The target is the preprotein translocase subunit SecB from Sphaerisporangium. The binding site runs along an exposed β-strand rich in alanine and takes in the neighboring sheet, a helix and nearby loops. The binder, a 68-residue minibinder, pairs its first strand with the exposed strand and lays a helix across the sheet.

Target sequence: MTTGKEPPGAVDALVERISDRVELQDITPVAFSAERLKPGDGVELKMALASAAATADGSLSYKFDLTGRVLDGDDESIVTFSVSMVVTYVPRDPDHEALTEDTSALKVFGEQVAWVEVYPYLREAVQAVLGRLRIHAFQLPMLRPASGLEADVTG

Starting binder sequence: MIDLEFVEDDDGYDLMAEAGNMVMDAKTQKLIFVEPKSEEEKKELEEAMKKTKKEFREELKKLREEKQ

The two are predicted to dock like this:
């Protein structure tokens, strides 16, 4: 069984229904910022991802905000940065009725589709802002197909 | 006909629930998702969630006003 709520087939069907009704319109950069706090090359990158979803006027949008720090060997921040993007889906057929999927389906669609689509853009943006600050120590990976948002977890 | 609908959970952010911290060591080049380990990291994640929700609400409100 799944994680105790819905069978896997039911979740896949909800995602497919949304995917059949909408198409990706745009991945819009909203904001980029970066600041070098002190000299150094960095030994560790820490990031936090926050996201939200909404529907409006038949469209489905997801906002992804990535904030991060580059740390030196003394665990002090030498660079801070943020990247914000919005992914927007529109109806494939404007004459069809609006999306009526509940929030759990929209959450799964965000995790399995929108995140997968936005990640390469977030990856490129992070590498660009770090490169402009002469931080070259980090090459972000490609997203693994099976894990979505859940990669290897270490405590 | 397209209905205007604002879909928002109690916190907006919970819709994406899987947000979290990621760490990469320059030597290994592995990006790993981690649980926040300190009260400061927990607070930072909470503030990021609140900021994202607030900004998204404002962005959506602005778009509706422009369409009017």
């Amino acid at each position: 069984m799944t994680t105790g709520k819905e069978p896997p087939g039911a979740v896949d069907a909800l995602v497919e229904r949304i995917s059949d009704r909408v198409e990706l319109q745009d991945i819009t950069p909203v904001a980029f910022s970066a600041e070098r706090l002190k000299p150094g090359d960095g030994v560790e990158l820490k990031m936090a991802l926050a996201s939200a979803a909404a529907t409006a006027d038949g469209s489905l949008s997801y906002k992804f905000d990535l904030t991060g720090r580059v740390l030196d060997g003394d665990d002090e921040s030498i660079v801070t940065f943020s990247v914000s993007m919005v992914v927007t889906y529109v109806p494939r057929d404007p004459d069809h009725e609006a999306l009526t999927e509940d929030t759990s389906a929209l959450k799964v669609f965000g995790e399995q589709v929108a995140w997968v689509e936005v990640y390469p853009y977030l990856r490129e943006a992070v590498q660009a802002v770090l490169g402009r600050l002469r931080i070259h120590a980090f090459q972000l990976p490609m997203l693994r197909p099976a894990s979505g948002l859940e990669a290897d977890v270490t405590g | 006909m397209i209905d205007l609908e604002f879909v928002e959970d109690d916190d907006g952010y919970d819709l994406m629930a899987e947000a979290g911290n990621m760490v990469m060591d320059a030597k290994t080049q592995k990006l790993i998702f981690v649980e926040p380990k300190s009260e400061e990291e927990k607070k930072e994640l909470e503030e990021a969630m609140k900021k994202t929700k607030k900004e998204f609400r404002e962005e959506l409100k602005k778009l509706r006003e422009e369409k009017q």

All structures and binding effects described here are computed, not measured. Each trial alters the best design so far, and its substitutions are carried forward only if it improves on that design.

## Trial 1: positions 13 and 15

What does Y13F/L15N do to the starting design? It leaves predicted binding about the same. In the binder's first strand, Leu15 rests against target Ala53, Thr103 and Lys107, whereas polar Asn15 finds no lasting partner. In the preceding loop, Phe13 reaches target Thr103 and Leu106, where Tyr13 has no stable contact. The nonpolar contact gained may offset the one lost.

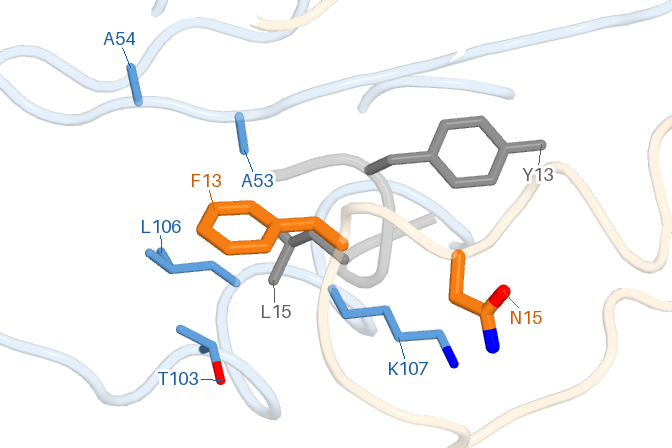
Y13F/L15N near target Ala53, Thr103, Leu106 and Lys107, with the old binder laid onto the new pose, old side chains gray, new ones orange and target residues blue. In every panel, a dashed line is a polar contact in that particular model; only those that persist from model to model count as bonds in the text.

## Trial 2: positions 4 and 26

How does L4Y/A26P, in two binder loops, fare? It is neutral in silico. Tyr4 gives up the contact Leu4 makes with target Ala56. Pro26, which has no amide hydrogen, loses the backbone hydrogen bond between Ala26 and target Val43 and only grazes target Phe138. The contacts do not explain why these losses cost so little.

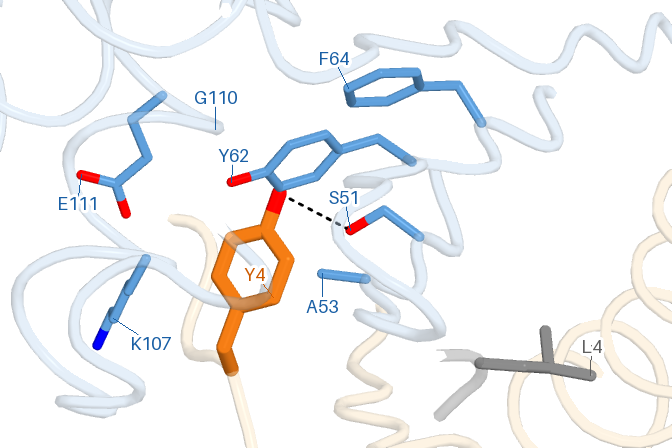
L4Y with the old binder overlaid on the new pose, showing target Tyr62, Phe64, Lys107 and Glu111.

## Trial 3: positions 45 and 56

What follows from L45M/F56Y in the binder's helix? The pair is expected to hurt. Phe56 covers target Ala52 to Ala54 and Ser61 to Lys63. Tyr56 hydrogen-bonds to Ser61 but covers less of this patch, and Met45 loses a faint contact with target Ala48. A hydroxyl may be a poor trade for nonpolar packing, though either substitution could be responsible.

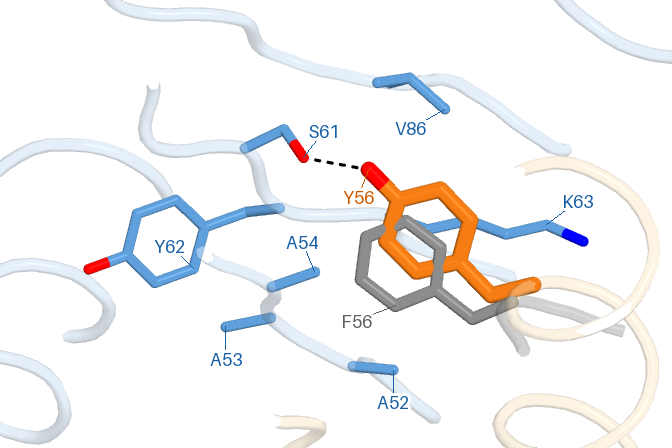
F56Y beside target Ala52 to Ala54, Ser61 to Lys63 and Val86.

## Trial 4: positions 18 and 22

How does the first strand respond to E18W/M22L? The result is a large predicted gain, and both substitutions are carried forward. Binder Glu18 sits near the like charge of target Glu111. Trp18 instead forms a backbone hydrogen bond with target Ser51 and spreads over Ser51 to Ala53, Tyr62, Lys107 and Gly110, bridging the target's sheet and helix.

Leu22 keeps the backbone bond and packing that Met22 has with target Met47, and binder Asn21 gains a hydrogen bond to that residue's backbone. Replacing a repelled charge with a broad ring is the likelier cause, although this trial does not separate the two substitutions.

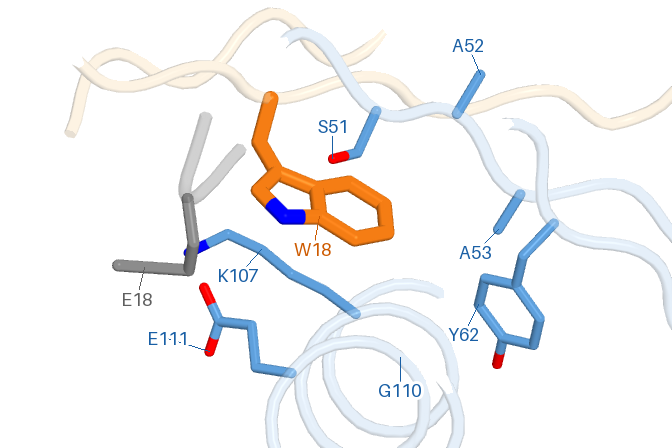
E18W with the old binder overlaid on the new pose, among target Ser51, Tyr62, Lys107, Gly110 and Glu111.

## Trial 5: positions 22 and 32

What is the effect of L22F/I32R? It underperforms in silico. Phe22 retains its contacts with target Met47 and adds Leu49, while position 32, in the binder's second strand, has no stable partner before or after. However, binder Asn21 loses its hydrogen bond and binder Met24 leaves target Leu45, so the bulkier ring may disturb its neighbors.

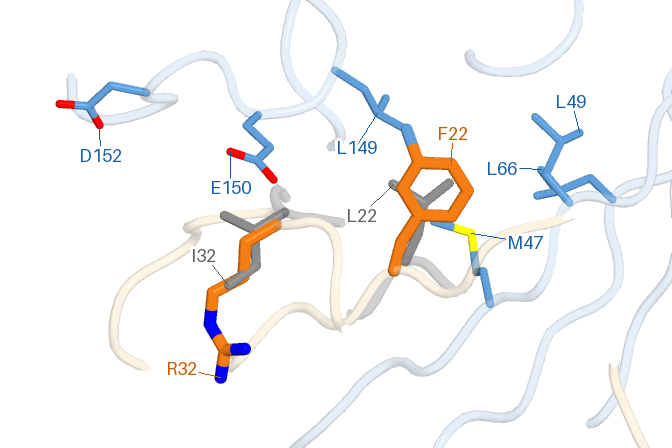
L22F/I32R with target Met47, Leu49, Leu66, Leu149, Glu150 and Asp152.

## Trial 6: positions 14 and 17

Does D14W/A17G, in the first strand, change predicted binding? It is expected to reduce affinity. Asp14 only brushes the target strand, while Trp14 reaches target Asp102, Thr103 and Leu106. Gly17 lacks the methyl group that Ala17 sets against target Ala52, and binder Asn21 loses its hydrogen bond. Flexible glycine may weaken the strand by more than the new ring repays.

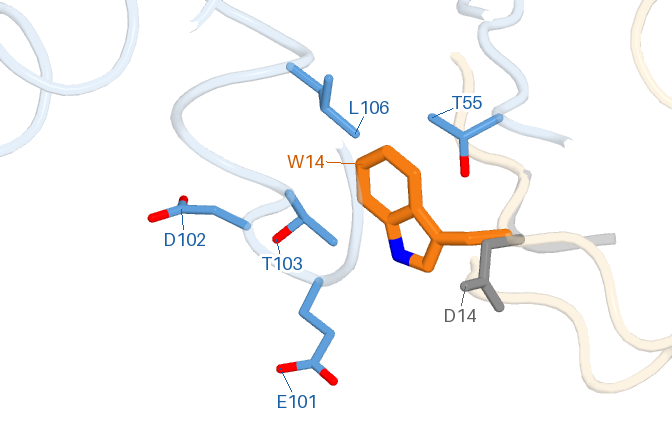
D14W near target Thr55, Asp102, Thr103 and Leu106.

## Trial 7: positions 15 and 45

What comes of L15A/L45F? A large predicted loss. In the binder's strand, Ala15 makes a backbone bond with target Ala53 but gives up leucine's packing against Ala54. In the helix, Phe45 only skims target Ala48, on which Leu45 now rests. Binder Trp18 also loses target Ala53 and Gly110, suggesting a loosened center that new contacts at the binder's N-terminus cannot make up for.

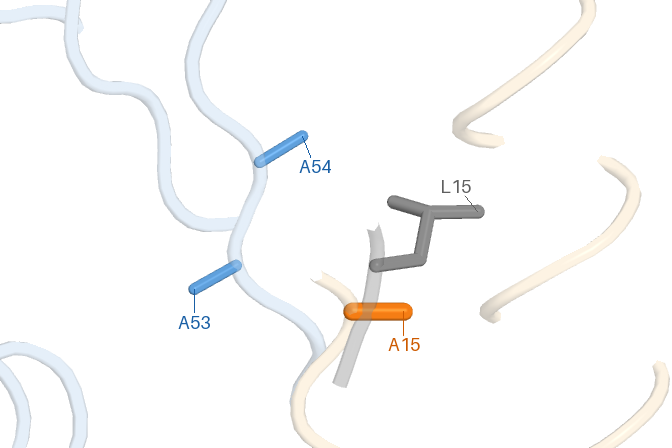
L15A beside target Ala53 and Ala54.

## Trial 8: positions 14 and 18

How does D14F/W18R compare with the best design so far? It underperforms by a wide margin in silico. Phe14 stays as marginal as Asp14, but Arg18 keeps neither the backbone bond nor the packing of Trp18, and binder residues 15 to 17 also shed contacts. A flexible, charged side chain probably cannot stand in for the flat ring.

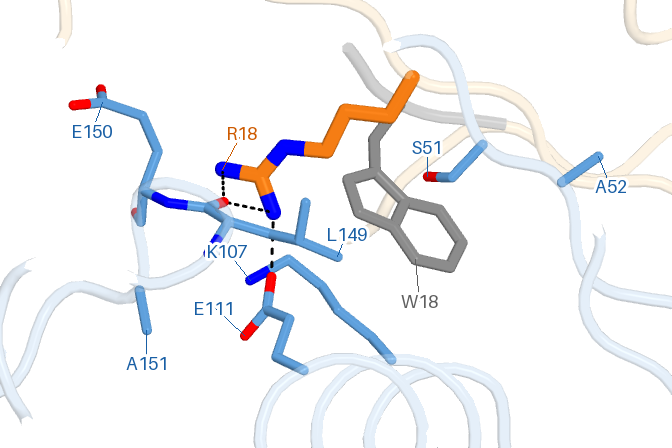
W18R with target Ser51, Ala52, Lys107, Glu111 and Glu150.

## Trial 9: positions 29 and 31

What happens with Q29E/L31N, in the loop between the binder's strands? It is expected to hurt greatly. Gln29 hydrogen-bonds to the backbone of target Ala137 and Gln139; Glu29, whose carboxylate cannot donate such bonds, makes no lasting contact. Polar Asn31 loses leucine's hold on target Pro141, and the binder shifts on the target. The loop appears to be an anchor, though each residue's share is unknown.

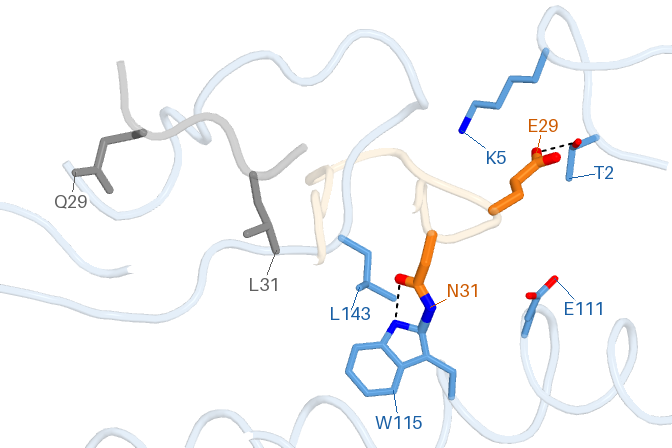
Q29E/L31N with the old binder overlaid on the new pose, showing target Glu111, Trp115 and Leu143.

## Trial 10: positions 18 and 22

Where does W18R/L22M lead? To a large predicted loss. Met22 engages target Met47 just as Leu22 does, whereas Arg18 abandons the tryptophan's contacts and merely grazes target Leu49. Arginine has now fared poorly alongside two different substitutions, which points to position 18 as the cause.

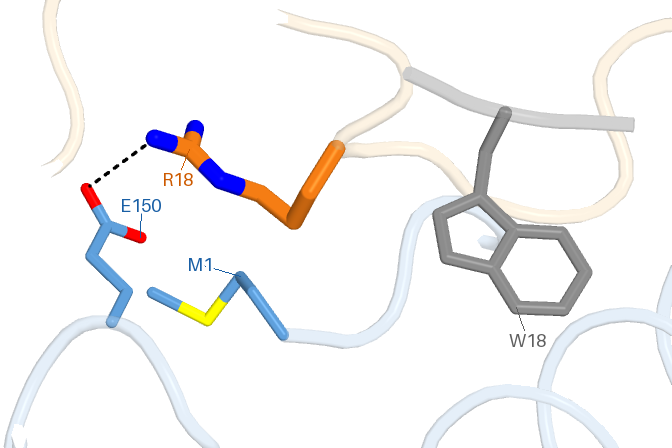
W18R with the old binder overlaid on the new pose, showing target Met1 and Glu150.

## Trial 11: positions 25 and 52

What does D25E/T52D do? It is expected to reduce affinity sharply. On the binder's helix, Thr52 hydrogen-bonds to target Asp65. Asp52 gains a salt bridge with target Lys63 and bonds to the target backbone, but puts a negative charge beside Asp65. In the strand, Glu25 approaches target Glu44, whereas Asp25 hardly meets the target. Repulsion at either place may outweigh the new bonds.

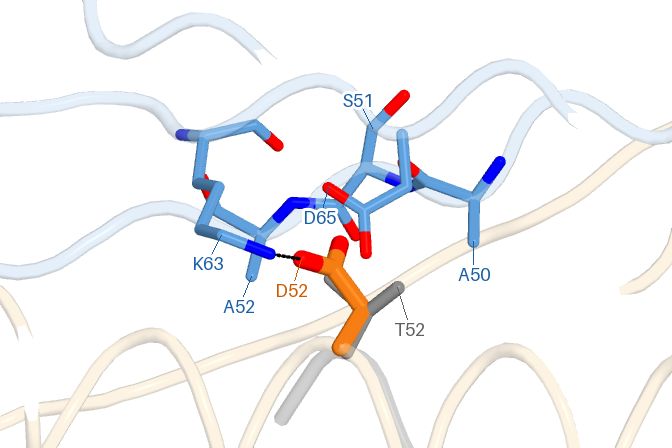
T52D among target Ala50, Ser51, Ala52, Lys63 and Asp65.

## Trial 12: positions 15 and 18

How does L15I/W18Q perform? It gives a predicted loss. Gln18 preserves the backbone bond with target Ser51 but none of the ring's packing, and β-branched Ile15 sits more loosely against target Ala54 than Leu15 does. Strand pairing seems to need support from the side chains.

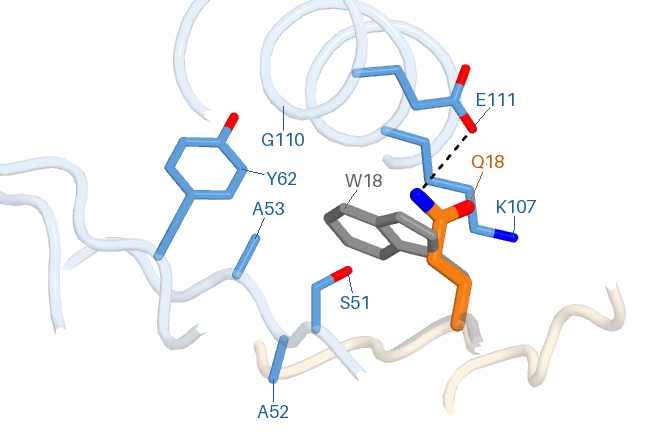
W18Q among target Ser51, Ala53, Tyr62, Lys107 and Gly110.

## Trial 13: positions 18 and 19

What is the outcome of W18F/A19S? It underperforms heavily in silico. Phe18 keeps its contacts with target Ser51 and meets Phe64, but no longer spans to the target helix. Polar Ser19 loosens the contact Ala19 has with target Ala50. An aromatic ring alone may not suffice at position 18, although serine could share the blame.

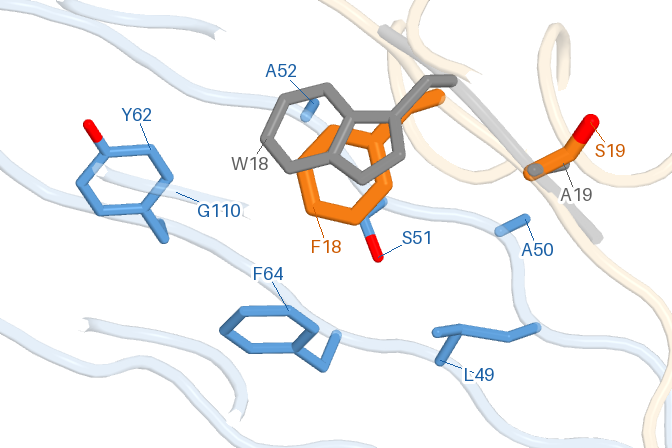
W18F/A19S with target Leu49, Ala50, Ser51, Tyr62 and Phe64.

## Trial 14: positions 16 and 35

Does M16W/E35L make a difference? It is expected to hurt. In the binder's strand, Trp16 keeps the backbone bond with target Ala53 and the contact with Lys107, trading Thr103 for packing against Ala53 and Leu106. Loop residue 35 loses a faint contact with target Val153, and binder Asn21 loses its hydrogen bond. These modest changes do not clearly explain the result.

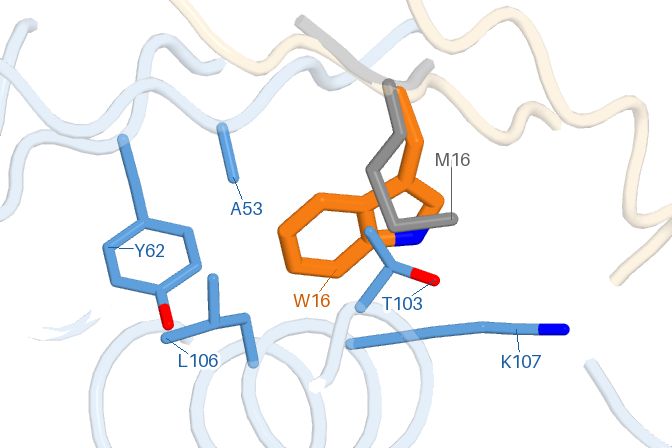
M16W near target Ala53, Tyr62, Thr103, Leu106 and Lys107.

## Trial 15: positions 13 and 21

What comes of Y13F/N21F? It is expected to enhance affinity, and both substitutions join the best design so far. Phe13 rests on target Ala56, as Tyr13 now does. In the strand, Phe21 exchanges asparagine's hydrogen bond to target Met47 for packing against Lys46 and Ala48, whose aliphatic parts suit a ring.

Binder Leu22 also gains target Leu49 and Trp115, and binder Glu44 forms a salt bridge with target Arg69, while binder Met24 and Thr52 lose some packing. The contacts suggest that Phe21 matters more, but it is not tested alone.

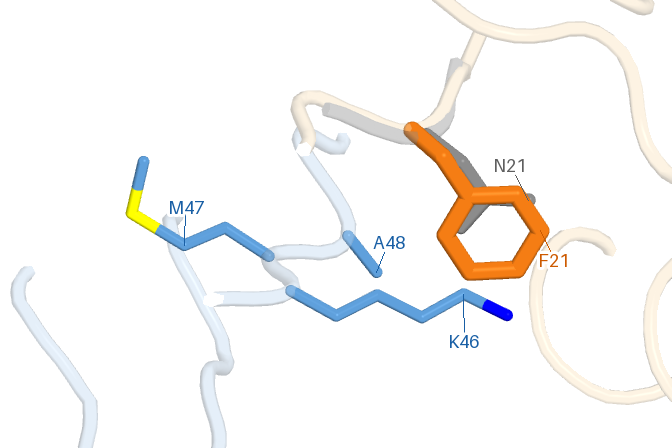
N21F beside target Lys46, Met47 and Ala48.

## Trial 16: positions 14 and 56

How does D14K/F56L fare? Predicted binding is essentially unchanged. Lys14 keeps the backbone bond that Asp14 now makes with target Thr55 and adds a salt bridge with Glu101. Leu56 covers most of the phenylalanine's patch but misses target Tyr62 and Val86. The effects may cancel, or both may be small.

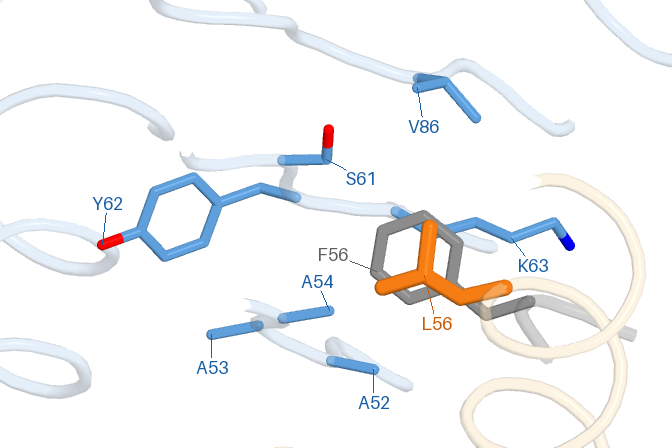
F56L with target Ala52 to Ala54, Ser61 to Lys63 and Val86.

## Trial 17: positions 2 and 56

What about I2V/F56L? It performs about level with the best design so far in silico. Neither Ile2 nor Val2, at the binder's N-terminus, holds onto the target, so this comes close to testing Leu56 alone. Leucine again misses target Tyr62 and Val86, suggesting that those contacts are dispensable. With no gain, Phe56 stays.

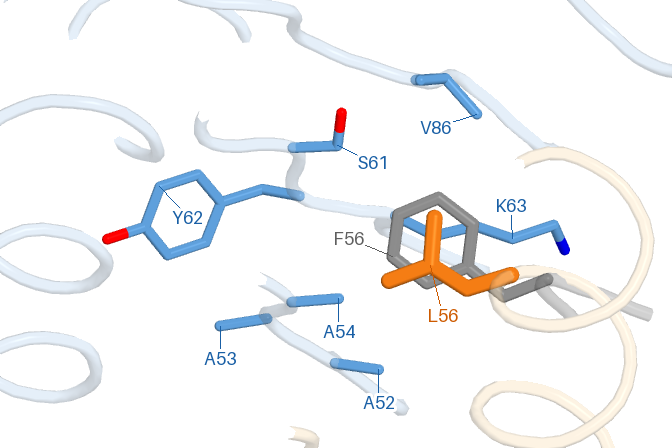
F56L near target Ala54, Ser61, Tyr62, Lys63 and Val86.

## Trial 18: positions 6 and 55

What is the effect of F6I/E55W? It brings a predicted loss. Loop residue 6 touches target Thr103 either way. On the binder's helix, Trp55 lies against target Val30, Lys63 and Val86, removing a like charge near Asp65 but also the salt bridge from Glu55 to Lys63. Binder Asp3 loses its bridge with target Lys107, and binder Leu22 leaves target Trp115. The added packing may not repay these losses.

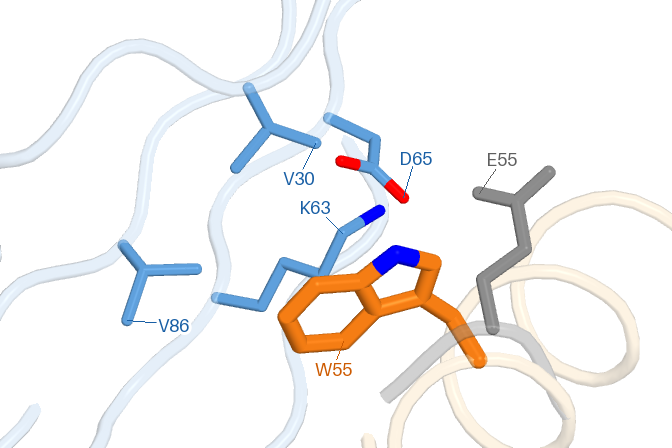
E55W among target Val30, Lys63, Asp65 and Val86.

## What the predictions favor

The best design overall comes from trial 15. It carries Y13F/E18W/N21F/M22L, far outperforms the start in silico and has a confidently predicted interface.

Final binder sequence: MIDLEFVEDDDGFDLMAWAGFLVMDAKTQKLIFVEPKSEEEKKELEEAMKKTKKEFREELKKLREEKQ

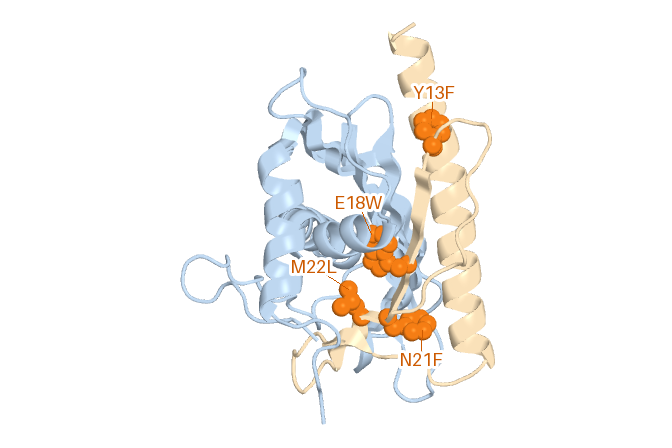
The whole final complex, with the target pale blue, the binder pale orange and the side chains of Y13F/E18W/N21F/M22L as orange spheres.

The predictions favor a binder strand that pairs with the target backbone from Val43 to Thr55 and backs that pairing with nonpolar side chains. The clearest preference is for tryptophan at binder position 18, spanning the target's sheet and helix; designs with glutamate, arginine, glutamine or phenylalanine there all fare worse. Along the same strand, the favored design has Leu15, Met16, alanines at 17 and 19, an aromatic ring at 21 and leucine at 22.

Beyond the strand, they favor a hydrogen-bond donor at binder position 29 and a nonpolar side chain at 31. On the binder's helix they favor leucine at 45, neutral threonine at 52, glutamate at 55 to pair with target Lys63, and phenylalanine or leucine at 56.

The predictions argue against new negative charges beside target Glu44 and Asp65, against glycine or serine in place of the strand's alanines, and against extra bulk at binder positions 16, 22, 45 and 55. Because the substitutions come in pairs, each preference for a single position remains an inference.